The target is acetolactate synthase from Marinobacter, or possibly one domain of it. The binding site is a patch of beta strands together with the end of a helix and the neighbouring loops, and the binder is a 121-residue nanobody.

Target sequence: MTTSTENAKTHTLTCRMAAEAAAIERLCQVTRIRGFRIEQMQVQTDAGELEISMTLSGERSIDMLRSQIEKLHTVLSLQPEAMPSPGTAADMRQTA

Starting nanobody: QWQLVESGGGLVQAGGSLRLSCTASGFAVDEVTMGWYRQTAGNEREWVAFIFPSGIKNYADSVEGRFTISRDNAKNTVYLQMNSLKPEDTAVYYCAAIEFVETPPRFKTYWGQGTPVTVSS

Folding the sequences together gives this model.
């Protein structure tokens, strides 16, 4: 095995969007511009709206990304920021 | 138990104003995304406005500039101020609270009973 895997912080985000043209494209664009790589994305239609789950990696603050996603016109709900990302591959132990 | 109680609907002349209220119990309105949908006869329920816990607000194109969503955390109440009303705004308006549940990760929507708004020309 020659794969070198060094995970930057890994995050999971779920959002709900209006099912408009380019909604998914704008979400991906904002995510990339803010310095995150999309490792996985799942999109499901729910009652005429999109429910989107993403696994992201990046070194920047996920809270800054959340703020930008909330500003997208098509975003109707976003996973709250209240807790650390429990499903990340990153070590949950933090400096103290 | 999460509950939403809407009020403030009624009959109003075109160009007029109404303020809808939605009082929540079982959760704090500033901890979840709160919003308004509306539904006309024979059509699907459509989103109107949302306010996120952060305070960021989004509006449907058809109401932007005329409607304002706000909240009063002390009263645990969300408002929809509707100005410059048009006959096309006639609908039943529903308050919505959107909970993120973790098992499995998904959104669950809680609905009020709806408050009718009629805008006459």
């Amino acid at each position: 095995m020659t794969t070198s895997t060094e995970n930057a912080k890994t995050h999971t985000l779920t959002c709900r969007m209006a099912a408009e043209a380019a909604a998914i494209e704008r979400l991906c664009q904002v995510t990339r511009i803010r310095g995150f790589r999309i490792e996985q994305m799942q999109v499901q239609t729910d009652a005429g709206e999109l429910e989107i789950s993403m696994t992201l990696s990046g070194e920047r603050s996920i809270d800054m990304l959340r703020s930008q996603i909330e500003k997208l016109h098509t975003v109707l709900s976003l996973q709250p920021e209240a807790m650390p990302s429990p499903g990340t591959a990153a070590d949950m132990r933090q400096t103290a | 138990q999460w509950q939403l109680v809407e009020s403030g609907g009624g009959l109003v002349q075109a160009g007029g104003s109404l303020r809808l209220s939605c009082t929540a119990s079982g959760f704090a309105v500033d901890e979840v995304t709160m919003g308004w949908y509306r539904q006309t006869a024979g059509n699907e329920r459509e989103w109107v406005a949302f306010i996120f816990p952060s305070g960021i607000k989004n509006y449907a194109d058809s109401v932007e500039g005329r409607f304002t969503i706000s909240r009063d955390n002390a009263k645990n109440t969300v408002y929809l101020q509707m100005n410059s009303l048009k006959p096309e705004d006639t609908a039943v308006y529903y308050c919505a609270a959107i909970e993120f549940v973790e098992t499995p990760p998904r959104f669950k929507t809680y609905w009020g009973q709806g408050t009718p708004v009629t805008v006459s020309s």

All structures and binding outcomes described here are computed, and none is measured. Residues are numbered sequentially along each chain, without an antibody numbering scheme.

In the starting design, binder W47, F50 and F52 gather around target L76, while binder S54, I56 and N58 in CDR2 meet the helix end around target E70. From CDR3, binder F100 rests against target T14, Q79 and P80, and binder F107 lies across the strands. This design is the first running best.

F52R probably makes no difference to predicted binding. The CDR2 phenylalanine lies against target E70, V75, L76 and S77. Arginine still touches E70 and L76 and adds hydrogen bonds to the backbone of E70 and V75, while binder N58 shifts a backbone bond from target L72 to H73. The polar contacts may offset the lost packing, and F52 stays.

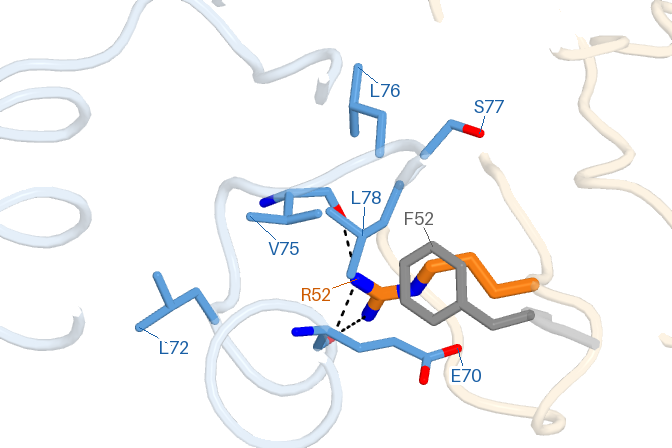
F52R is shown near target E70, V75, L76 and S77, with the old side chain in gray, the new one in orange and target residues in blue. These views use one predicted model apiece and draw its polar contacts as dashes; the discussion ignores those that don't recur across predictions.

F100P appears to impair modelled binding to the target. The phenylalanine ring covers target T14, Q79 and P80, whereas the proline variant has no reliable placement on the target. Proline both removes the ring and restricts the CDR3 backbone, and either effect could be responsible. The substitution is dropped.

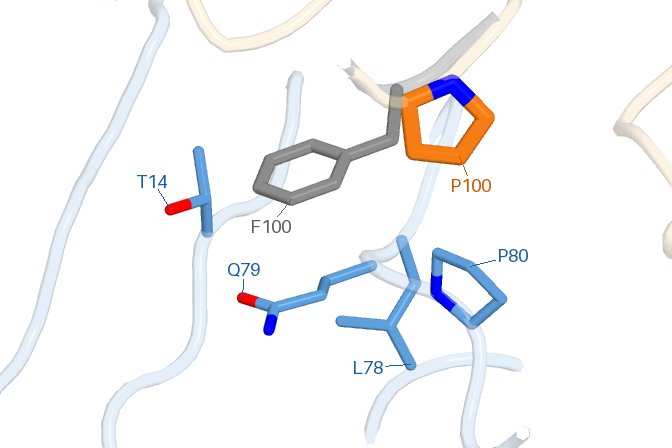
F100P is laid onto the earlier design's pose, beside target T14, L78, Q79 and P80.

T33S is a predicted gain for binding. Threonine at this CDR1 position only grazes target L76, S77 and L78. Serine sits against S77 and hydrogen-bonds to the backbone of L76, although binder T109 loses its bond to target R16. Removing the methyl group plausibly lets the hydroxyl approach the strand more closely. This variant becomes the running best.

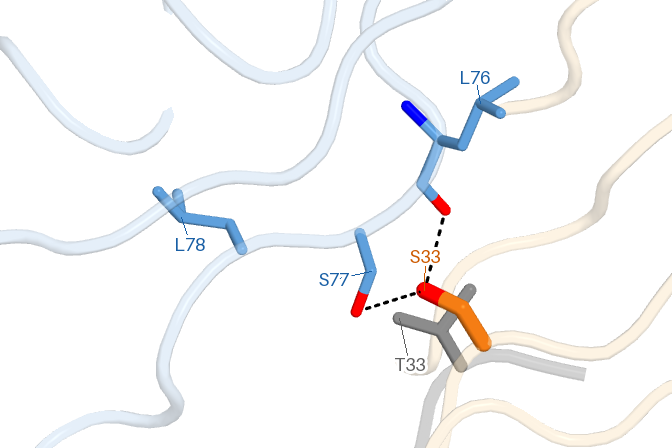
T33S is shown beside target L76, S77 and L78.

F100Y is likely a wash in the prediction. Tyrosine meets target T14, Q79 and P80 just as phenylalanine does, and its hydroxyl finds no hydrogen-bond partner on the target. The shared ring seems to do the work, and the running best is unchanged.

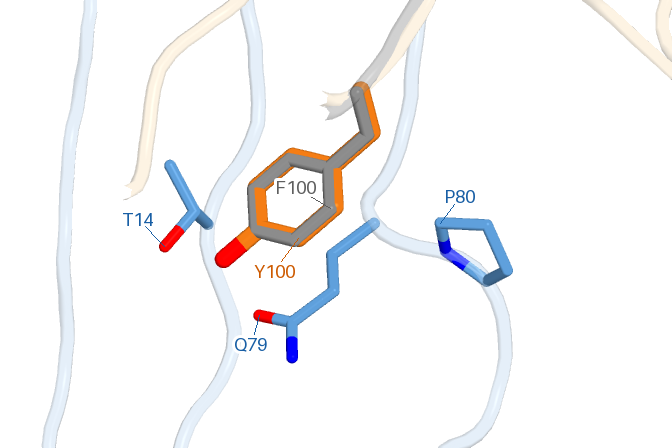
F100Y is shown with target T14, Q79 and P80.

In terms of predicted binding, I98T presumably leaves the binder on par with the running best. The CDR3 isoleucine touches target L76 and S77, and threonine exchanges that packing for a hydrogen bond to S77. Meanwhile, binder S33 loses its bond to target L76, and binder D61 comes near the like-charged target E20. Gains and losses may cancel, and I98 is retained.

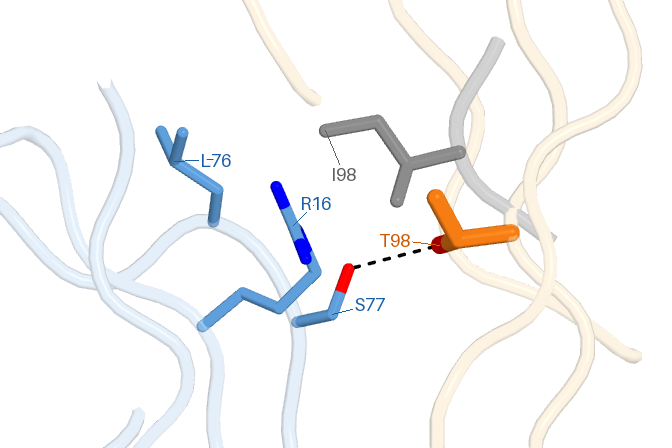
I98T is shown near target R16, L76 and S77.

According to the structural model, F100D greatly decreases binding to the target. The ring that lies on target T14, Q79 and P80 is gone, and no dependable bound arrangement emerges. Aspartate is short and costly to remove from water, so it is probably a poor cover for this uncharged patch. It is not kept.

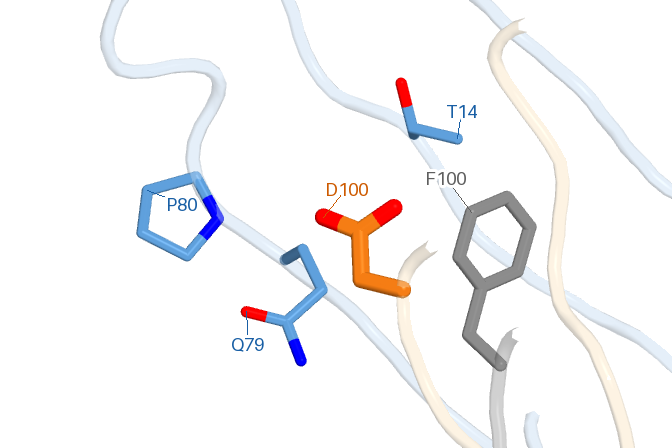
F100D is shown with target T14, Q79 and P80.

F100W probably improves modelled binding. Tryptophan contacts the same target residues as phenylalanine, namely T14, Q79 and P80. Its broader ring may cover them more fully, though the contacts alone do not explain the gain. W100 joins S33 in the running best.

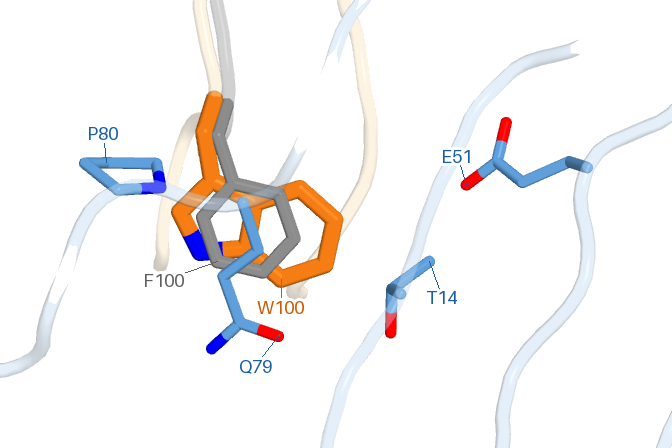
F100W is shown among target T14, E51, Q79 and P80.

V101P appears to impair predicted binding severely. Binder V101 has no lasting contact with the target, yet the proline variant cannot be placed with confidence. The effect is presumably indirect: proline limits backbone angles and lacks an amide hydrogen, which could distort the loop that presents binder W100 and F107. Valine stays.

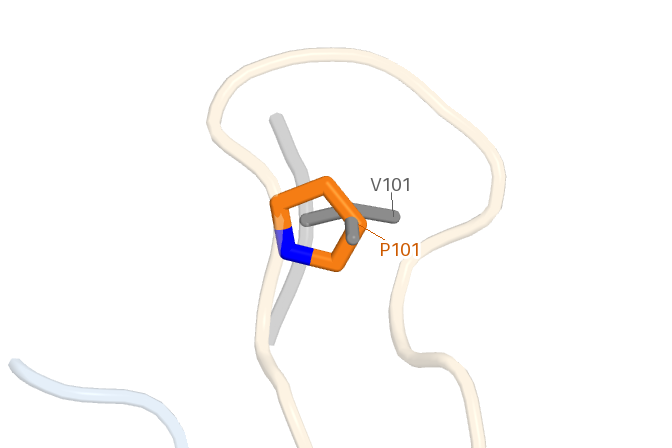
V101P is shown with no target residue close enough to be drawn.

I56Y is predicted to be binding-neutral. Both side chains lean from CDR2 onto target E70 and K71 in the helix, and the variant loses the hydrogen bond from the backbone of binder Y59 to target H73. The larger side chain reaches no new partner, and the running best keeps isoleucine.

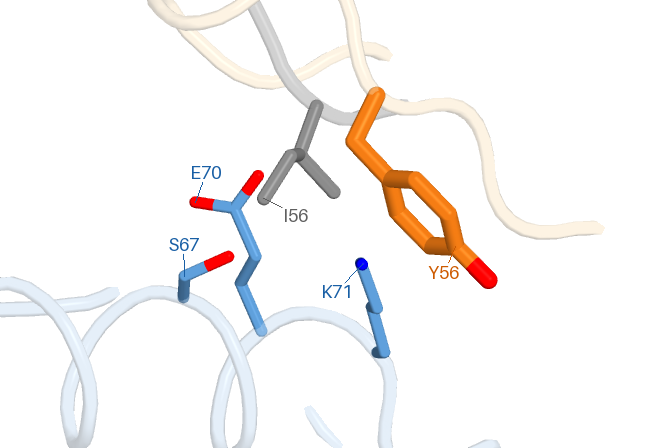
I56Y is shown beside target S67, E70 and K71.

S33L is likely a major setback for computed binding. In the running best, serine fits against target S77 and hydrogen-bonds to both S77 and the backbone of L76. The leucine variant yields no trustworthy complex and is discarded. Since even threonine fares worse than serine, the position seems to have little room, and leucine adds bulk while removing the hydroxyl.

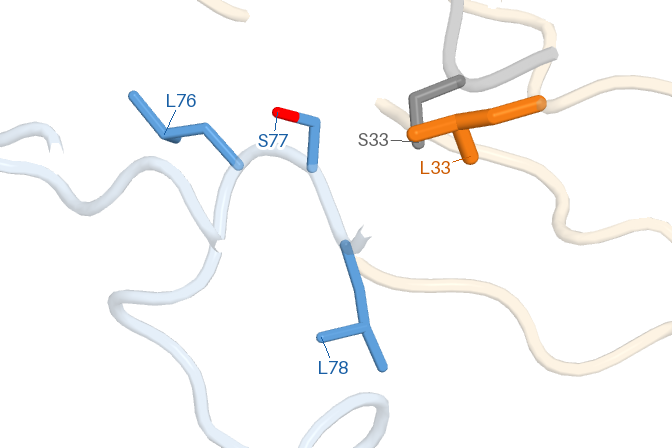
S33L is shown with target L76, S77 and L78.

In terms of binding the target, W100H is expected to make the binder far inferior to the running best. Tryptophan spans target T14, Q79 and P80, but with histidine the binder's position becomes uncertain. Histidine is smaller and more polar than phenylalanine, tyrosine or tryptophan, which suggests that the patch needs a broad hydrophobic face as well as a flat one. W100 remains.

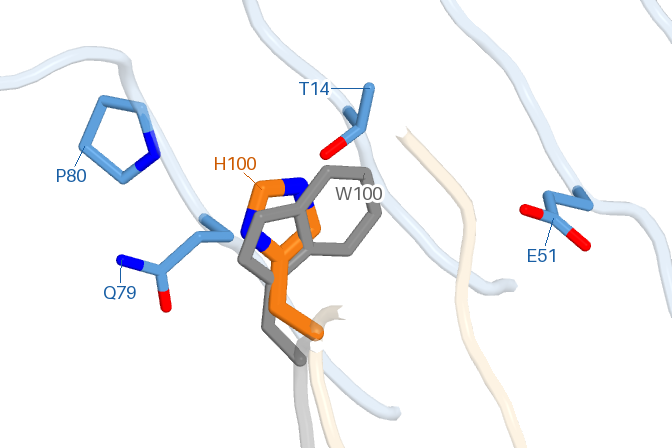
W100H is shown among target T14, E51, Q79 and P80.

According to the structural model, F50V increases binding to the target. This CDR2 position touches target L76 before and after the substitution, so the contacts offer no clear reason. One possibility is that compact valine fits more easily against a leucine that binder W47 also contacts. V50 is carried forward with S33 and W100.

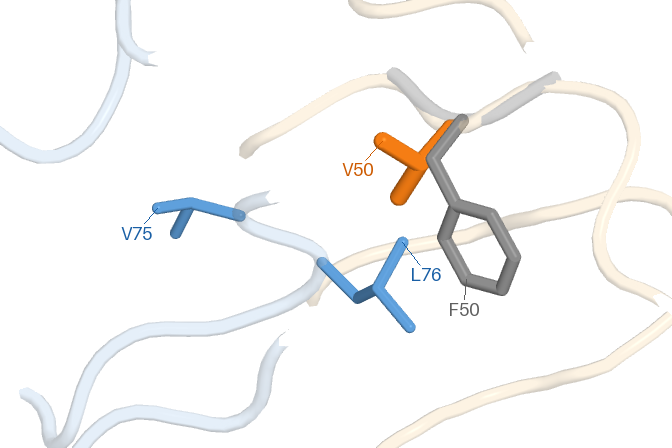
F50V is shown beside target V75 and L76.

E99D probably makes no difference to computed binding. Neither glutamate nor aspartate holds a steady contact with the target from this CDR3 position. The substitution preserves the charge and only shortens the side chain by one methylene group. It is not adopted.

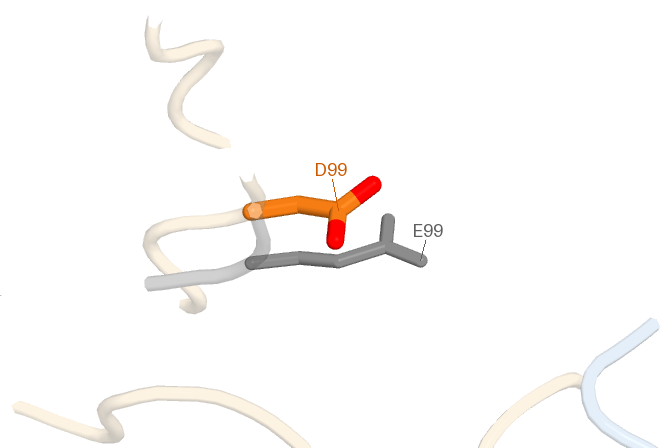
E99D is shown with no target residue near enough to be drawn.

F52L appears to improve predicted binding to the target. Phenylalanine touches target E70, V75, L76 and S77, whereas leucine touches only E70, so added contacts cannot account for the result. A smaller side chain may let CDR2 settle more comfortably, which would also fit the lack of benefit from the long arginine. L52 enters the running best.

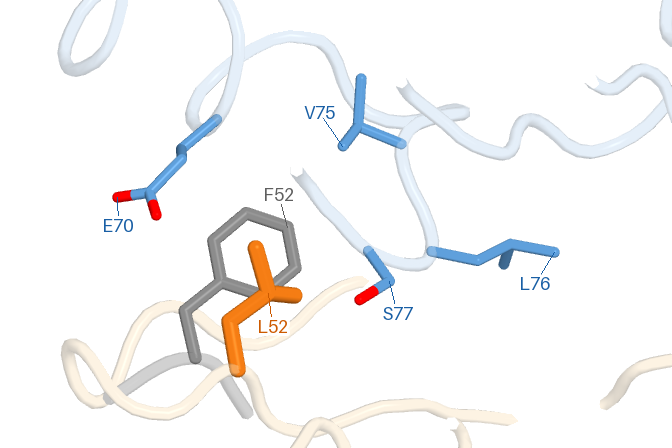
F52L is shown near target E70, V75, L76 and S77.

W100F is binding-neutral in the model. The restored phenylalanine keeps the contacts with target T14, Q79 and P80, although binder F107 no longer touches Q79. Tryptophan is favored before positions 50 and 52 change, so its advantage may depend on the rest of the interface. The running best keeps W100.

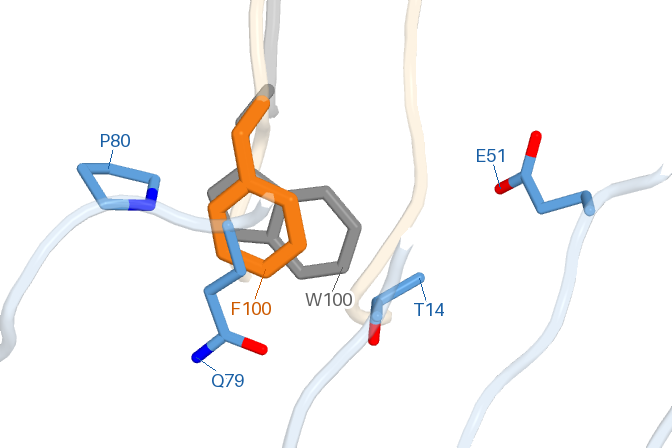
W100F is shown among target T14, E51, Q79 and P80.

E99D, now made with L52 in place, is likely a wash for predicted binding. Glutamate has no stable partner on the target, while aspartate this time forms a salt bridge with target R93. An ion pair so near the end of the target chain may be too exposed or mobile to contribute much. E99 stays.

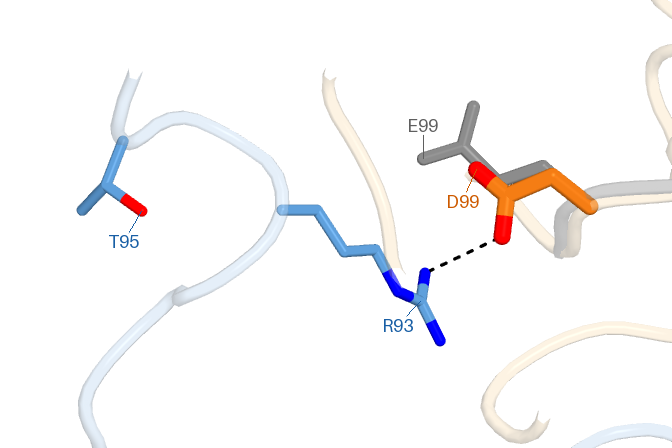
E99D is shown near target R93 and T95.

In terms of modelled binding, E31T presumably leaves the binder level with the running best. Neither side chain at this CDR1 position makes a persistent target contact, which may be why losing the negative charge matters little. The substitution is not carried forward.

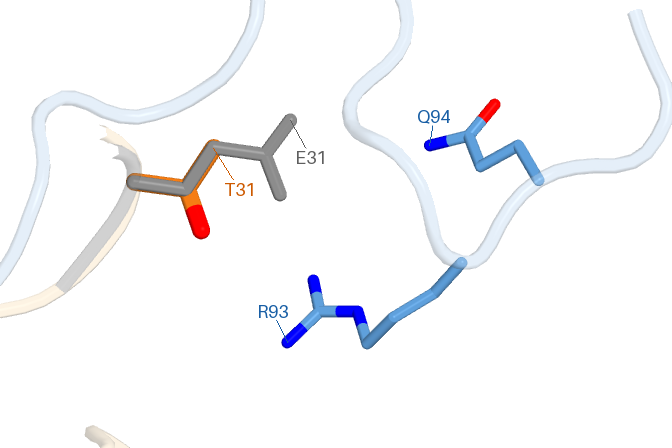
E31T is shown with target R93 and Q94.

The best design overall is T33S+F50V+F52L+F100W, which is predicted to bind far better than the starting nanobody and has a confidently modelled interface.

Final sequence: QWQLVESGGGLVQAGGSLRLSCTASGFAVDEVSMGWYRQTAGNEREWVAVILPSGIKNYADSVEGRFTISRDNAKNTVYLQMNSLKPEDTAVYYCAAIEWVETPPRFKTYWGQGTPVTVSS

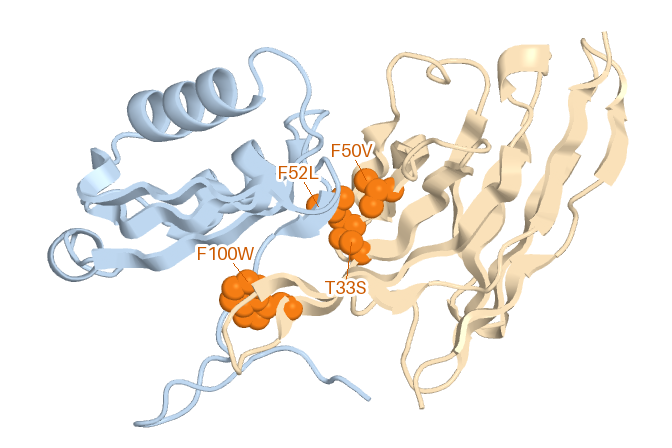
The whole final complex is shown with the target in pale blue, the binder in pale orange and the side chains that differ from the start as orange spheres.

For this target, the predictions favor broad rings in CDR3 and compact side chains along the strand bearing target L76 and S77. Binder position 100 does best with a large aromatic residue over target T14, Q79 and P80, and tryptophan matches or exceeds phenylalanine. Binder position 33 favors serine, small and able to hydrogen-bond to the strand. At binder positions 50 and 52, valine and leucine respectively are preferred to phenylalanine.

The modelled interface also rests on residues that these variants leave untested: binder F107 across the strands, Y37 bonded to target E49, W47 against target A18 and L76, S54 bonded to target E70, and N58 bonded to the backbone of target L72 and V75. New polar contacts from binder positions 52, 98 and 99 bring no predicted advantage. The substitutions that the predictions advise against are bulky leucine at binder position 33, small polar or charged residues at 100, and proline at either 100 or 101.